The binder covered a surface of loops, strands and a short helix on a bacterial SH3b domain-containing protein, where exposed hydrophobic side chains lay among charged and polar ones.

Target sequence: MKKYFIYLIPFTVFILFGSVEAWEVKSGDLFHVTGCENGELLVPVVNMWSKPGGLLTGAKVVGKLSGDGREDHGLKCQGAVVRTLEVREFKGRTFLKIKSIVNSKIGWITDSFVGKKFSESKCKSFFSDPEHIKNCLGK

Starting design, a 68-residue minibinder: MTKEELKKEIDTFSEEELEKYIKVLEILAGYEAPKNTTVRQKRRILFLMLDGLFVSPPELKAIAKKMQ

Predicted complex (target, then binder):
């Protein structure tokens, strides 16, 4: 972004687009799973798969993740909190190996379900269960 | 198949086809679709489900045929 400011006219659109909550998930990142698109809940429950290849490659559902949160707590479209363990590209799609903070299960989802980034500094205030706090902090 | 190729092929489906395929995925993947969705929402639901399952439209069509 910074080294491209010289191309102002075309990059005005890119800067606005790039500043609208764009981020790339990396190993170690925490985030809320989301089943929403543009504020609309489309996938209330997101499956975790045993491998990235999906149903026809023999993958099994190993866990389920809420795609939404409590709206009265300000968590609409902010579902289960997960930690990213691995990022893998496969045939033009991005798959994430993740660990669910609450249920401790490990499995694969696509990046289509990546929602809001979760700050590790919030682990102790967001969770009350010591085991969830431990998972959130990477312990 | 890329995400863009998947989106393009889903855009060719009729609403009847979208409803059929979403129902197949509800049965096979335990998906619970929201009720009273528009055609646009059905396209987005089907995209998210197929992307998450890594299933192509030809594979989906073959599965749906076997379930009839």
């Amino acid at each position: 972004m910074k080294k491209y400011f010289i191309y102002l006219i075309p990059f005005t659109v890119f800067i606005l687009f790039g500043s609208v909550e764009a981020w790339e998930v990396k190993s170690g990142d925490l985030f809320h799973v989301t089943g929403c698109e543009n504020g609309e809940l489309l996938v209330p429950v997101v499956n975790m798969w045993s491998k990235p290849g999906g149903l026809l490659t023999g993958a099994k559902v190993v866990g389920k993740l809420s795609g939404d949160g409590r709206e009265d707590h300000g968590l609409k479209c902010q579902g289960a909190v997960v930690r990213t363990l691995e990022v893998r590209e496969f045939k033009g799609r991005t798959f994430l190996k993740i660990k669910s903070i609450v249920n401790s299960k490990i499995g694969w989802i696509t990046d289509s379900f990546v929602g809001k980034k979760f700050s590790e500094s919030k682990c102790k205030s967001f969770f009350s269960d010591p085991e969830h706090i431990k998972n959130c902090l990477g312990k | 198949m890329t995400k863009e190729e998947l989106k393009k092929e889903i855009d060719t489906f009729s609403e009847e086809e979208l409803e059929k395929y979403i129902k197949v995925l509800e049965i096979l993947a335990g998906y619970e679709a929201p009720k009273n969705t528009t055609v646009r929402q059905k396209r987005r639901i089907l995209f998210l489900m197929l992307d998450g399952l890594f299933v192509s439209p030809p594979e989906l069509k073959a599965i749906a045929k076997k379930m009839q």

All structures and binding outcomes here were computational predictions, and none was measured. Each design was compared with the parent sequence, the best one up to that point. Substitutions always refer to the binder.

## Design 1

Tyr31→Leu + Phe54→Ala scored far below the parent sequence. Tyr31 had rested on the target's Val43, whereas leucine only brushed its Asn47. Alanine kept contact with the target's Gly53 and made a backbone hydrogen bond to its Lys91, but gave up the ring's packing against Phe90, Arg93 and Phe95. Either loss could have mattered.

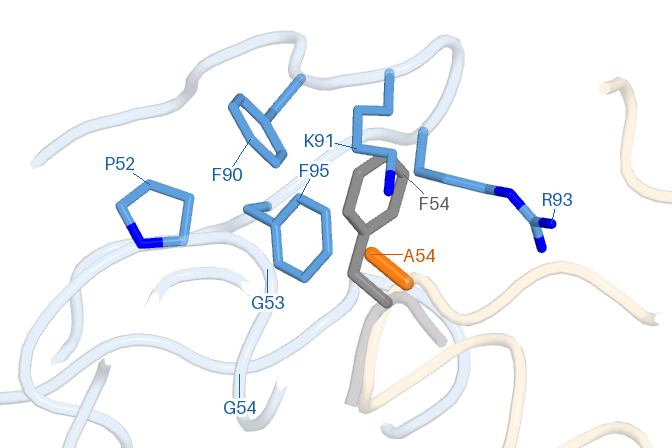
Phe54→Ala near the target's Gly53, Phe90, Lys91, Arg93 and Phe95, with the old side chain gray, the new one orange and target residues blue. Only one of the repeated predictions is pictured each time, with dashes for its possible hydrogen bonds; the description keeps to bonds found in a majority of the models.

## Design 2

Leu28→Met + Leu48→Glu also scored far below the parent, and could not be placed reliably on the target. Leu28 had touched the target's Leu55, and Leu48 its Leu42, Val43 and Phe113. Burying a charge in that hydrophobic patch was probably costly, though the methionine may have contributed.

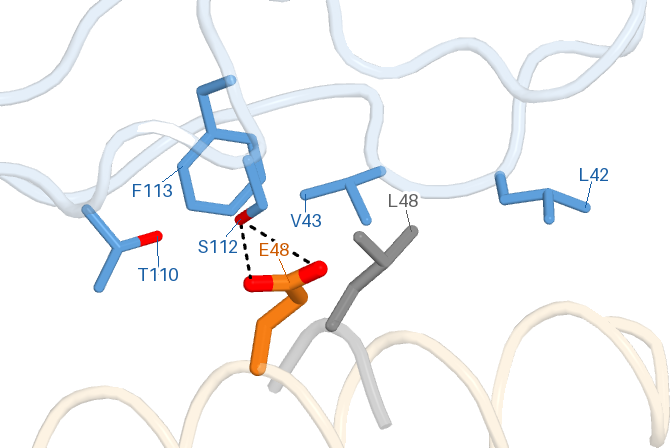
Leu48→Glu beside the target's Leu42, Val43 and Phe113.

## Design 3

With Tyr31→Ile + Phe54→Tyr, the score fell far below the parent's. Both original rings had lain against the target, but no dependable complex emerged to show what their replacements did.

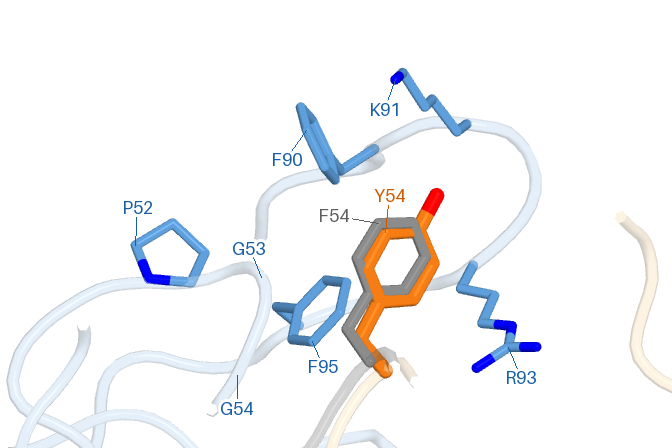
Phe54→Tyr near the target's Gly53, Phe90, Arg93 and Phe95.

## Design 4

Leu6→Met + Val55→Leu scored above the parent and was carried forward. Position 6 still only grazed the target's Arg93, and position 55 still met its Leu56, while the binder's Leu28 and Ile63 loosened their contacts. The longer leucine may have fitted better, but the contacts did not explain the gain.

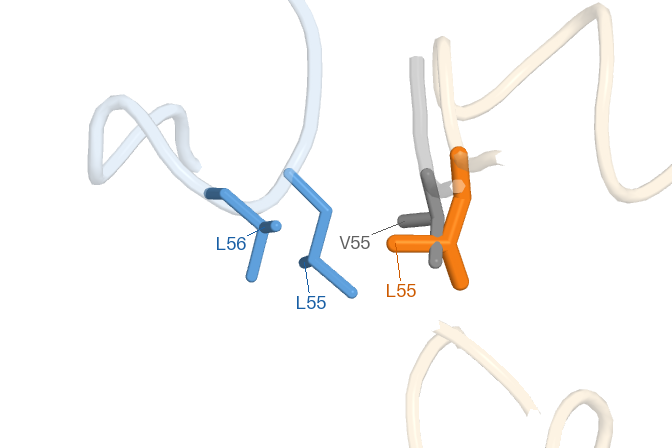
Val55→Leu beside the target's Leu55 and Leu56.

## Design 5

Ala33→Val + Phe54→Gly came in below the new parent. Neither residue at 33 held a steady contact, and glycine only skimmed the surface the ring had covered. The binder's Leu50 and Leu55 gained backbone hydrogen bonds to the target's Arg93, but its Met1 lost one and its Tyr31 left the target's Val43. In this setting, the losses apparently prevailed.

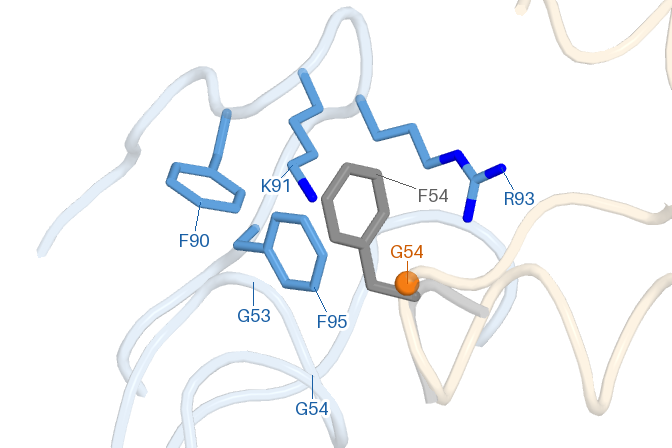
Phe54→Gly near the target's Gly53, Gly54, Arg93 and Phe95.

## Design 6

Lys3→Glu + Ala29→Thr + Leu48→Ile scored far below the parent, with no trustworthy binding arrangement. Lys3 had formed a salt bridge with the target's Asp111, which glutamate would be expected to repel. Ala29 and Leu48 had sat against the target's Trp49 and hydrophobic patch, respectively, where β-branched replacements might have fitted poorly.

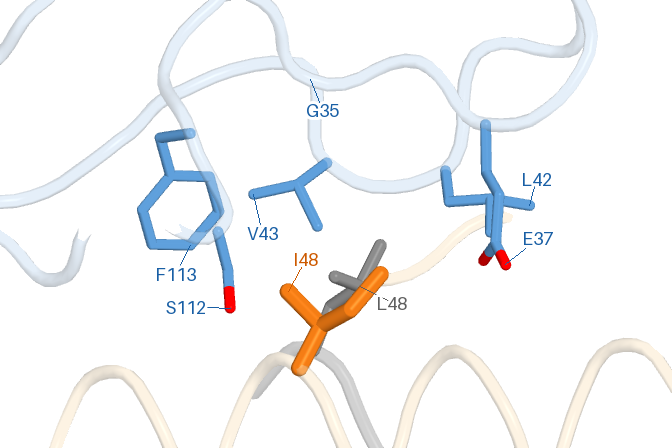
Leu48→Ile beside the target's Leu42, Val43 and Phe113.

## Design 7

Phe47→Met + Leu50→Met landed below the parent. Phe47 had just reached the target's Ser112, while Leu50 and both methionines made no lasting contact. The binder's Asp51 lost its hydrogen bond to the target's Thr110, suggesting an indirect effect on this helix.

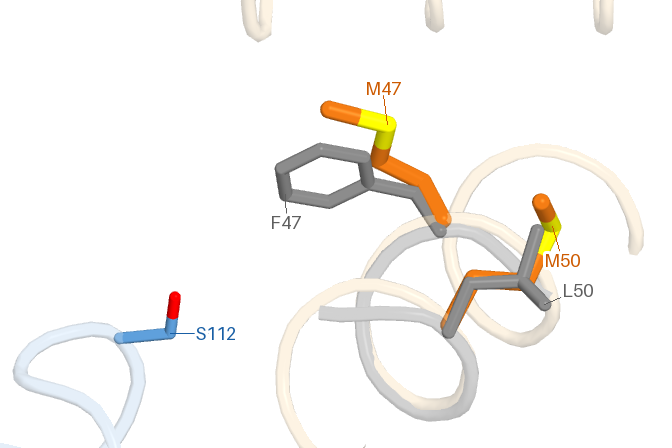
Phe47→Met + Leu50→Met, with the target's Ser112.

## Design 8

Arg40→His + Phe47→Met + Gly52→Asn likewise scored below the parent. Histidine gave up the salt bridge to the target's Glu40, and methionine again made no steady contact. Asparagine hydrogen-bonded to the backbone of the target's Val45 and Asn47, but the binder's Ala29 lost its hold on Asn47 and Trp49. New contacts seemed to come at the expense of old ones.

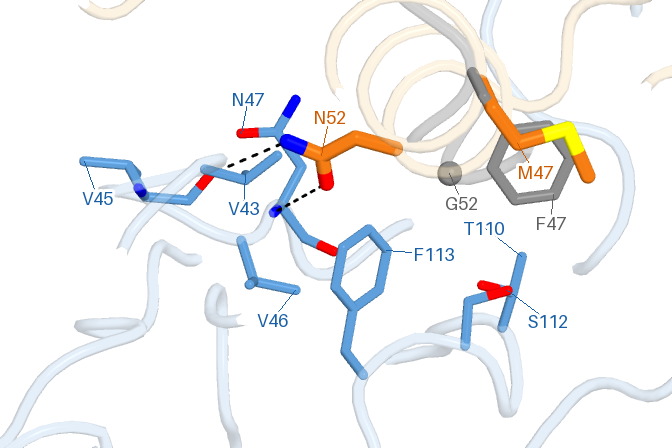
Gly52→Asn + Phe47→Met near the target's Val45, Asn47, Ser112 and Phe113.

## Design 9

The score for Arg40→Glu + Phe54→Tyr was far below the parent's. Glutamate could not keep the salt bridge to the target's Glu40, although the binder's Arg44 took up that pairing. Tyrosine preserved the ring's contacts and added a hydrogen bond to the backbone of the target's Lys91, while the binder's Leu53 lost its packing against the target's Leu55. Acid facing acid was one plausible penalty.

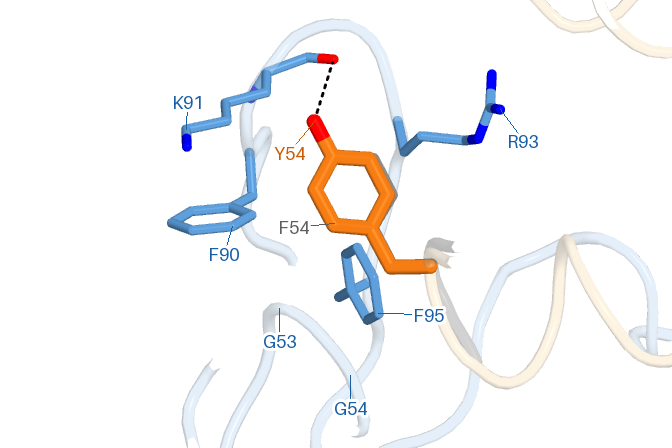
Phe54→Tyr near the target's Phe90, Lys91, Arg93 and Phe95.

## Design 10

Arg40→Phe + Arg44→Leu + Ile63→Val scored below the parent. Phenylalanine traded the salt bridge with the target's Glu40 for a faint touch on its Asn38. Leu44 kept arginine's contact with the target's Glu37 and added Leu42, while position 63 stayed marginal. Hydrophobic groups probably suited this acidic loop less well than positive charges.

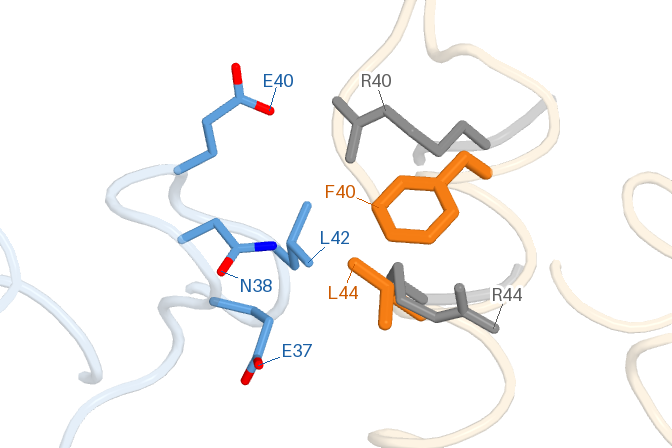
Arg44→Leu + Arg40→Phe near the target's Glu37, Asn38, Glu40 and Leu42.

## Design 11

Leu28→Phe + Phe54→Tyr scored far below the parent. Phe28 pressed more closely on the target's Leu55, and tyrosine kept the same partners as Phe54, so the contacts left the drop unexplained. Tyr54 had now appeared in three very poor designs, which cast suspicion on its hydroxyl, though it was never tested alone.

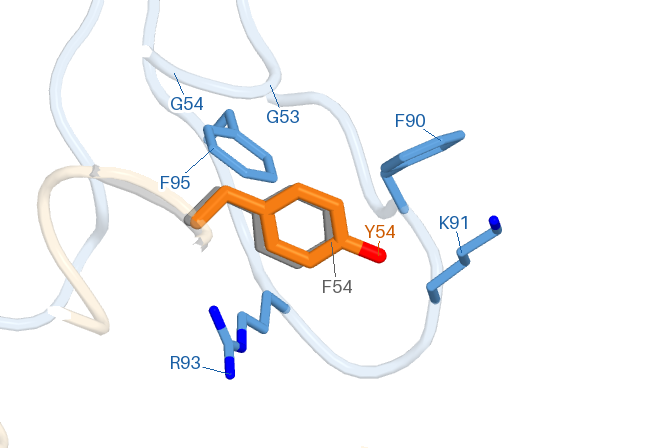
Phe54→Tyr beside the target's Gly53, Phe90, Arg93 and Phe95.

## Design 12

Tyr31→Ile + Glu32→Lys + Ala33→Val scored above the parent and replaced it. Position 31 shifted from the target's Val43 to its Val45, a reasonable partner for an aliphatic side chain. Position 32 still grazed the target's Pro44, and Val33 now lightly met its Leu42 and Pro44. The binder's Leu28 and Asp51 also packed more closely, although Ala29 left the target's Trp49. The loop may have seated better as a whole.

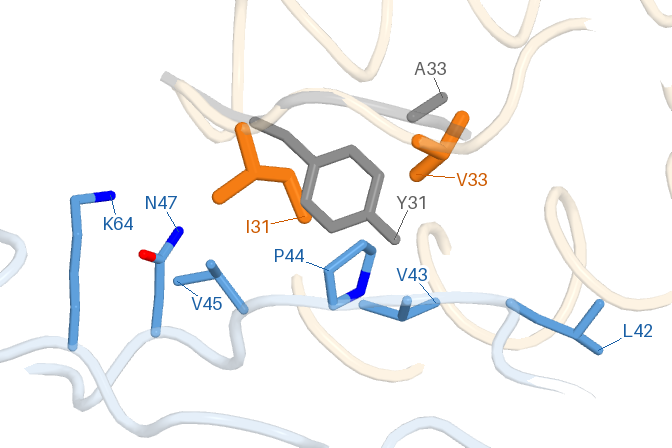
Tyr31→Ile + Ala33→Val near the target's Leu42, Val43, Pro44 and Val45.

## Design 13

Lys7→Leu + Val33→Ala scored about level with the parent, which was retained. Position 7 had no steady contact either way, and alanine lost valine's light touch on the target's Leu42 and Pro44. Unless the two effects cancelled, Val33 had contributed little.

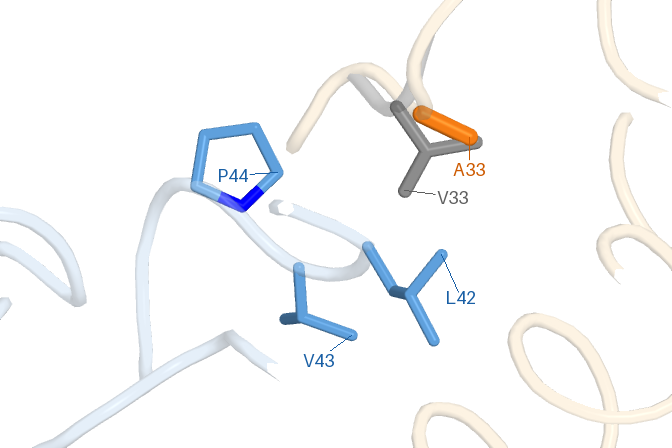
Val33→Ala near the target's Leu42, Val43 and Pro44.

## Design 14

Asp51→Thr + Leu55→Gln dropped far below the parent. Aspartate had made a salt bridge with the target's Arg93 and hydrogen bonds to its Thr110 and Ser112, of which threonine kept only the Ser112 bond. Glutamine exchanged packing on the target's Leu56 for hydrogen bonds involving the backbone. Both the ion pair and the hydrophobic contact were plausible losses.

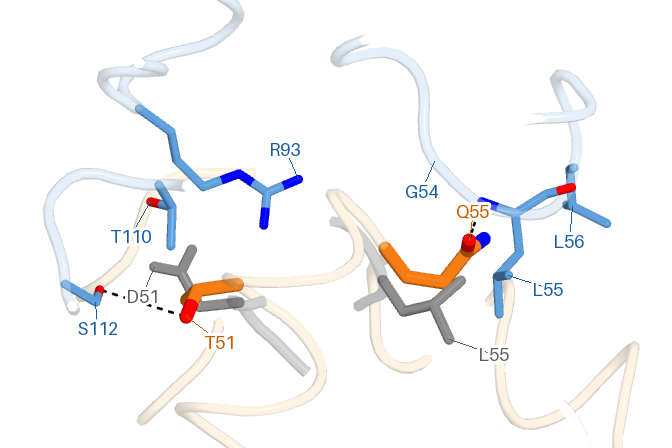
Asp51→Thr + Leu55→Gln near the target's Leu56, Arg93, Thr110 and Ser112.

## Design 15

Pro34→Ala + Phe54→Asn + Leu55→Ile scored far below the parent. Alanine lost proline's contact with the target's Pro44 but gained a backbone hydrogen bond to its Leu42. Asparagine bonded to the backbone of the target's Gly53 while covering less surface than the ring, and isoleucine still met the target's Leu56. The binder's Lys3 and Gly52 lost hydrogen bonds, so the damage may have been widely spread.

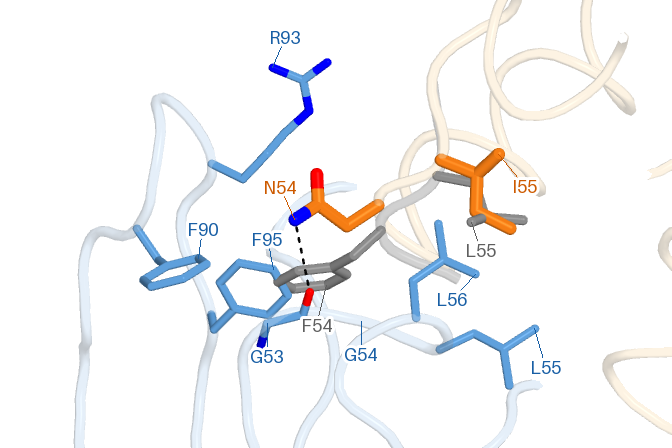
Phe54→Asn + Leu55→Ile near the target's Gly53, Leu56 and Phe95.

## Design 16

Lys7→Ile + Phe54→Gly scored above the parent and was kept. Position 7 remained without steady contact. Glycine surrendered the ring's packing on the target's Gly53, Gly54, Phe95 and Thr110, and made a backbone hydrogen bond to its Arg93, perhaps helped by its flexibility. Gly54 had lacked that bond in design 5, so its value may have depended on the surrounding sequence. A contribution from Ile7 could not be excluded.

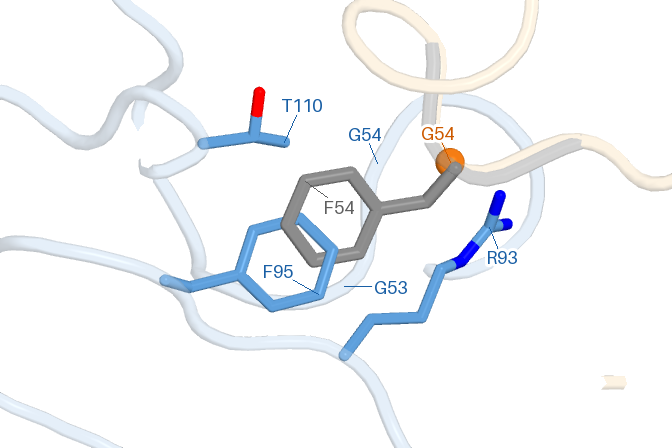
Phe54→Gly near the target's Gly53, Gly54, Arg93, Phe95 and Thr110.

## What the predictions favored

Design 16 was the best overall, scoring far above the starting design with a confidently predicted interface. It carried Leu6→Met + Lys7→Ile + Tyr31→Ile + Glu32→Lys + Ala33→Val + Phe54→Gly + Val55→Leu.

Final sequence: MTKEEMIKEIDTFSEEELEKYIKVLEILAGIKVPKNTTVRQKRRILFLMLDGLGLSPPELKAIAKKMQ

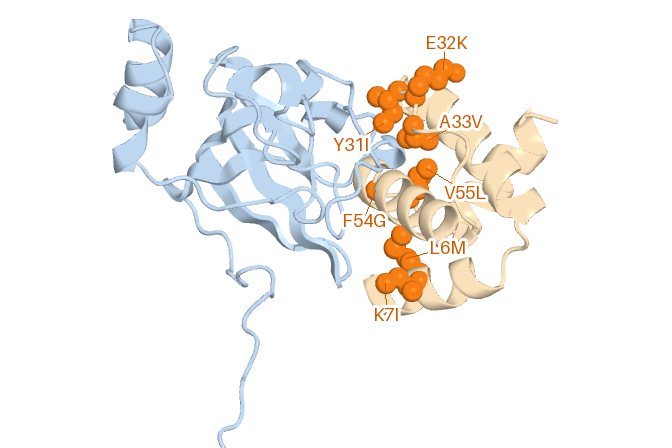
The final complex, with the target pale blue, the binder pale orange and side chains that differ from the start shown as orange spheres.

Because substitutions always came in groups, these preferences remained inferences. The predictions favored nonpolar binder residues on the target's hydrophobic surfaces: Leu48, Ile45 and Pro34 around its Leu42, Ile31 on its Val45, Leu53 on its Trp49, and Leu28 and Leu55 on its Leu55 and Leu56, respectively.

They also favored complementary charges, with the binder's Arg40 and Arg44 facing the target's Glu40 and Glu37, Lys3 facing its Asp111, and Asp51 engaging its Arg93, Thr110 and Ser112. Binder position 54 accommodated either phenylalanine for packing or, in the final setting, glycine with a backbone hydrogen bond to the target's Arg93.

The choices to avoid, by these predictions, were acids at binder positions 3, 40 and 48, loss of Arg40 or Asp51, a polar side chain at 55, and tyrosine, asparagine or alanine at 54.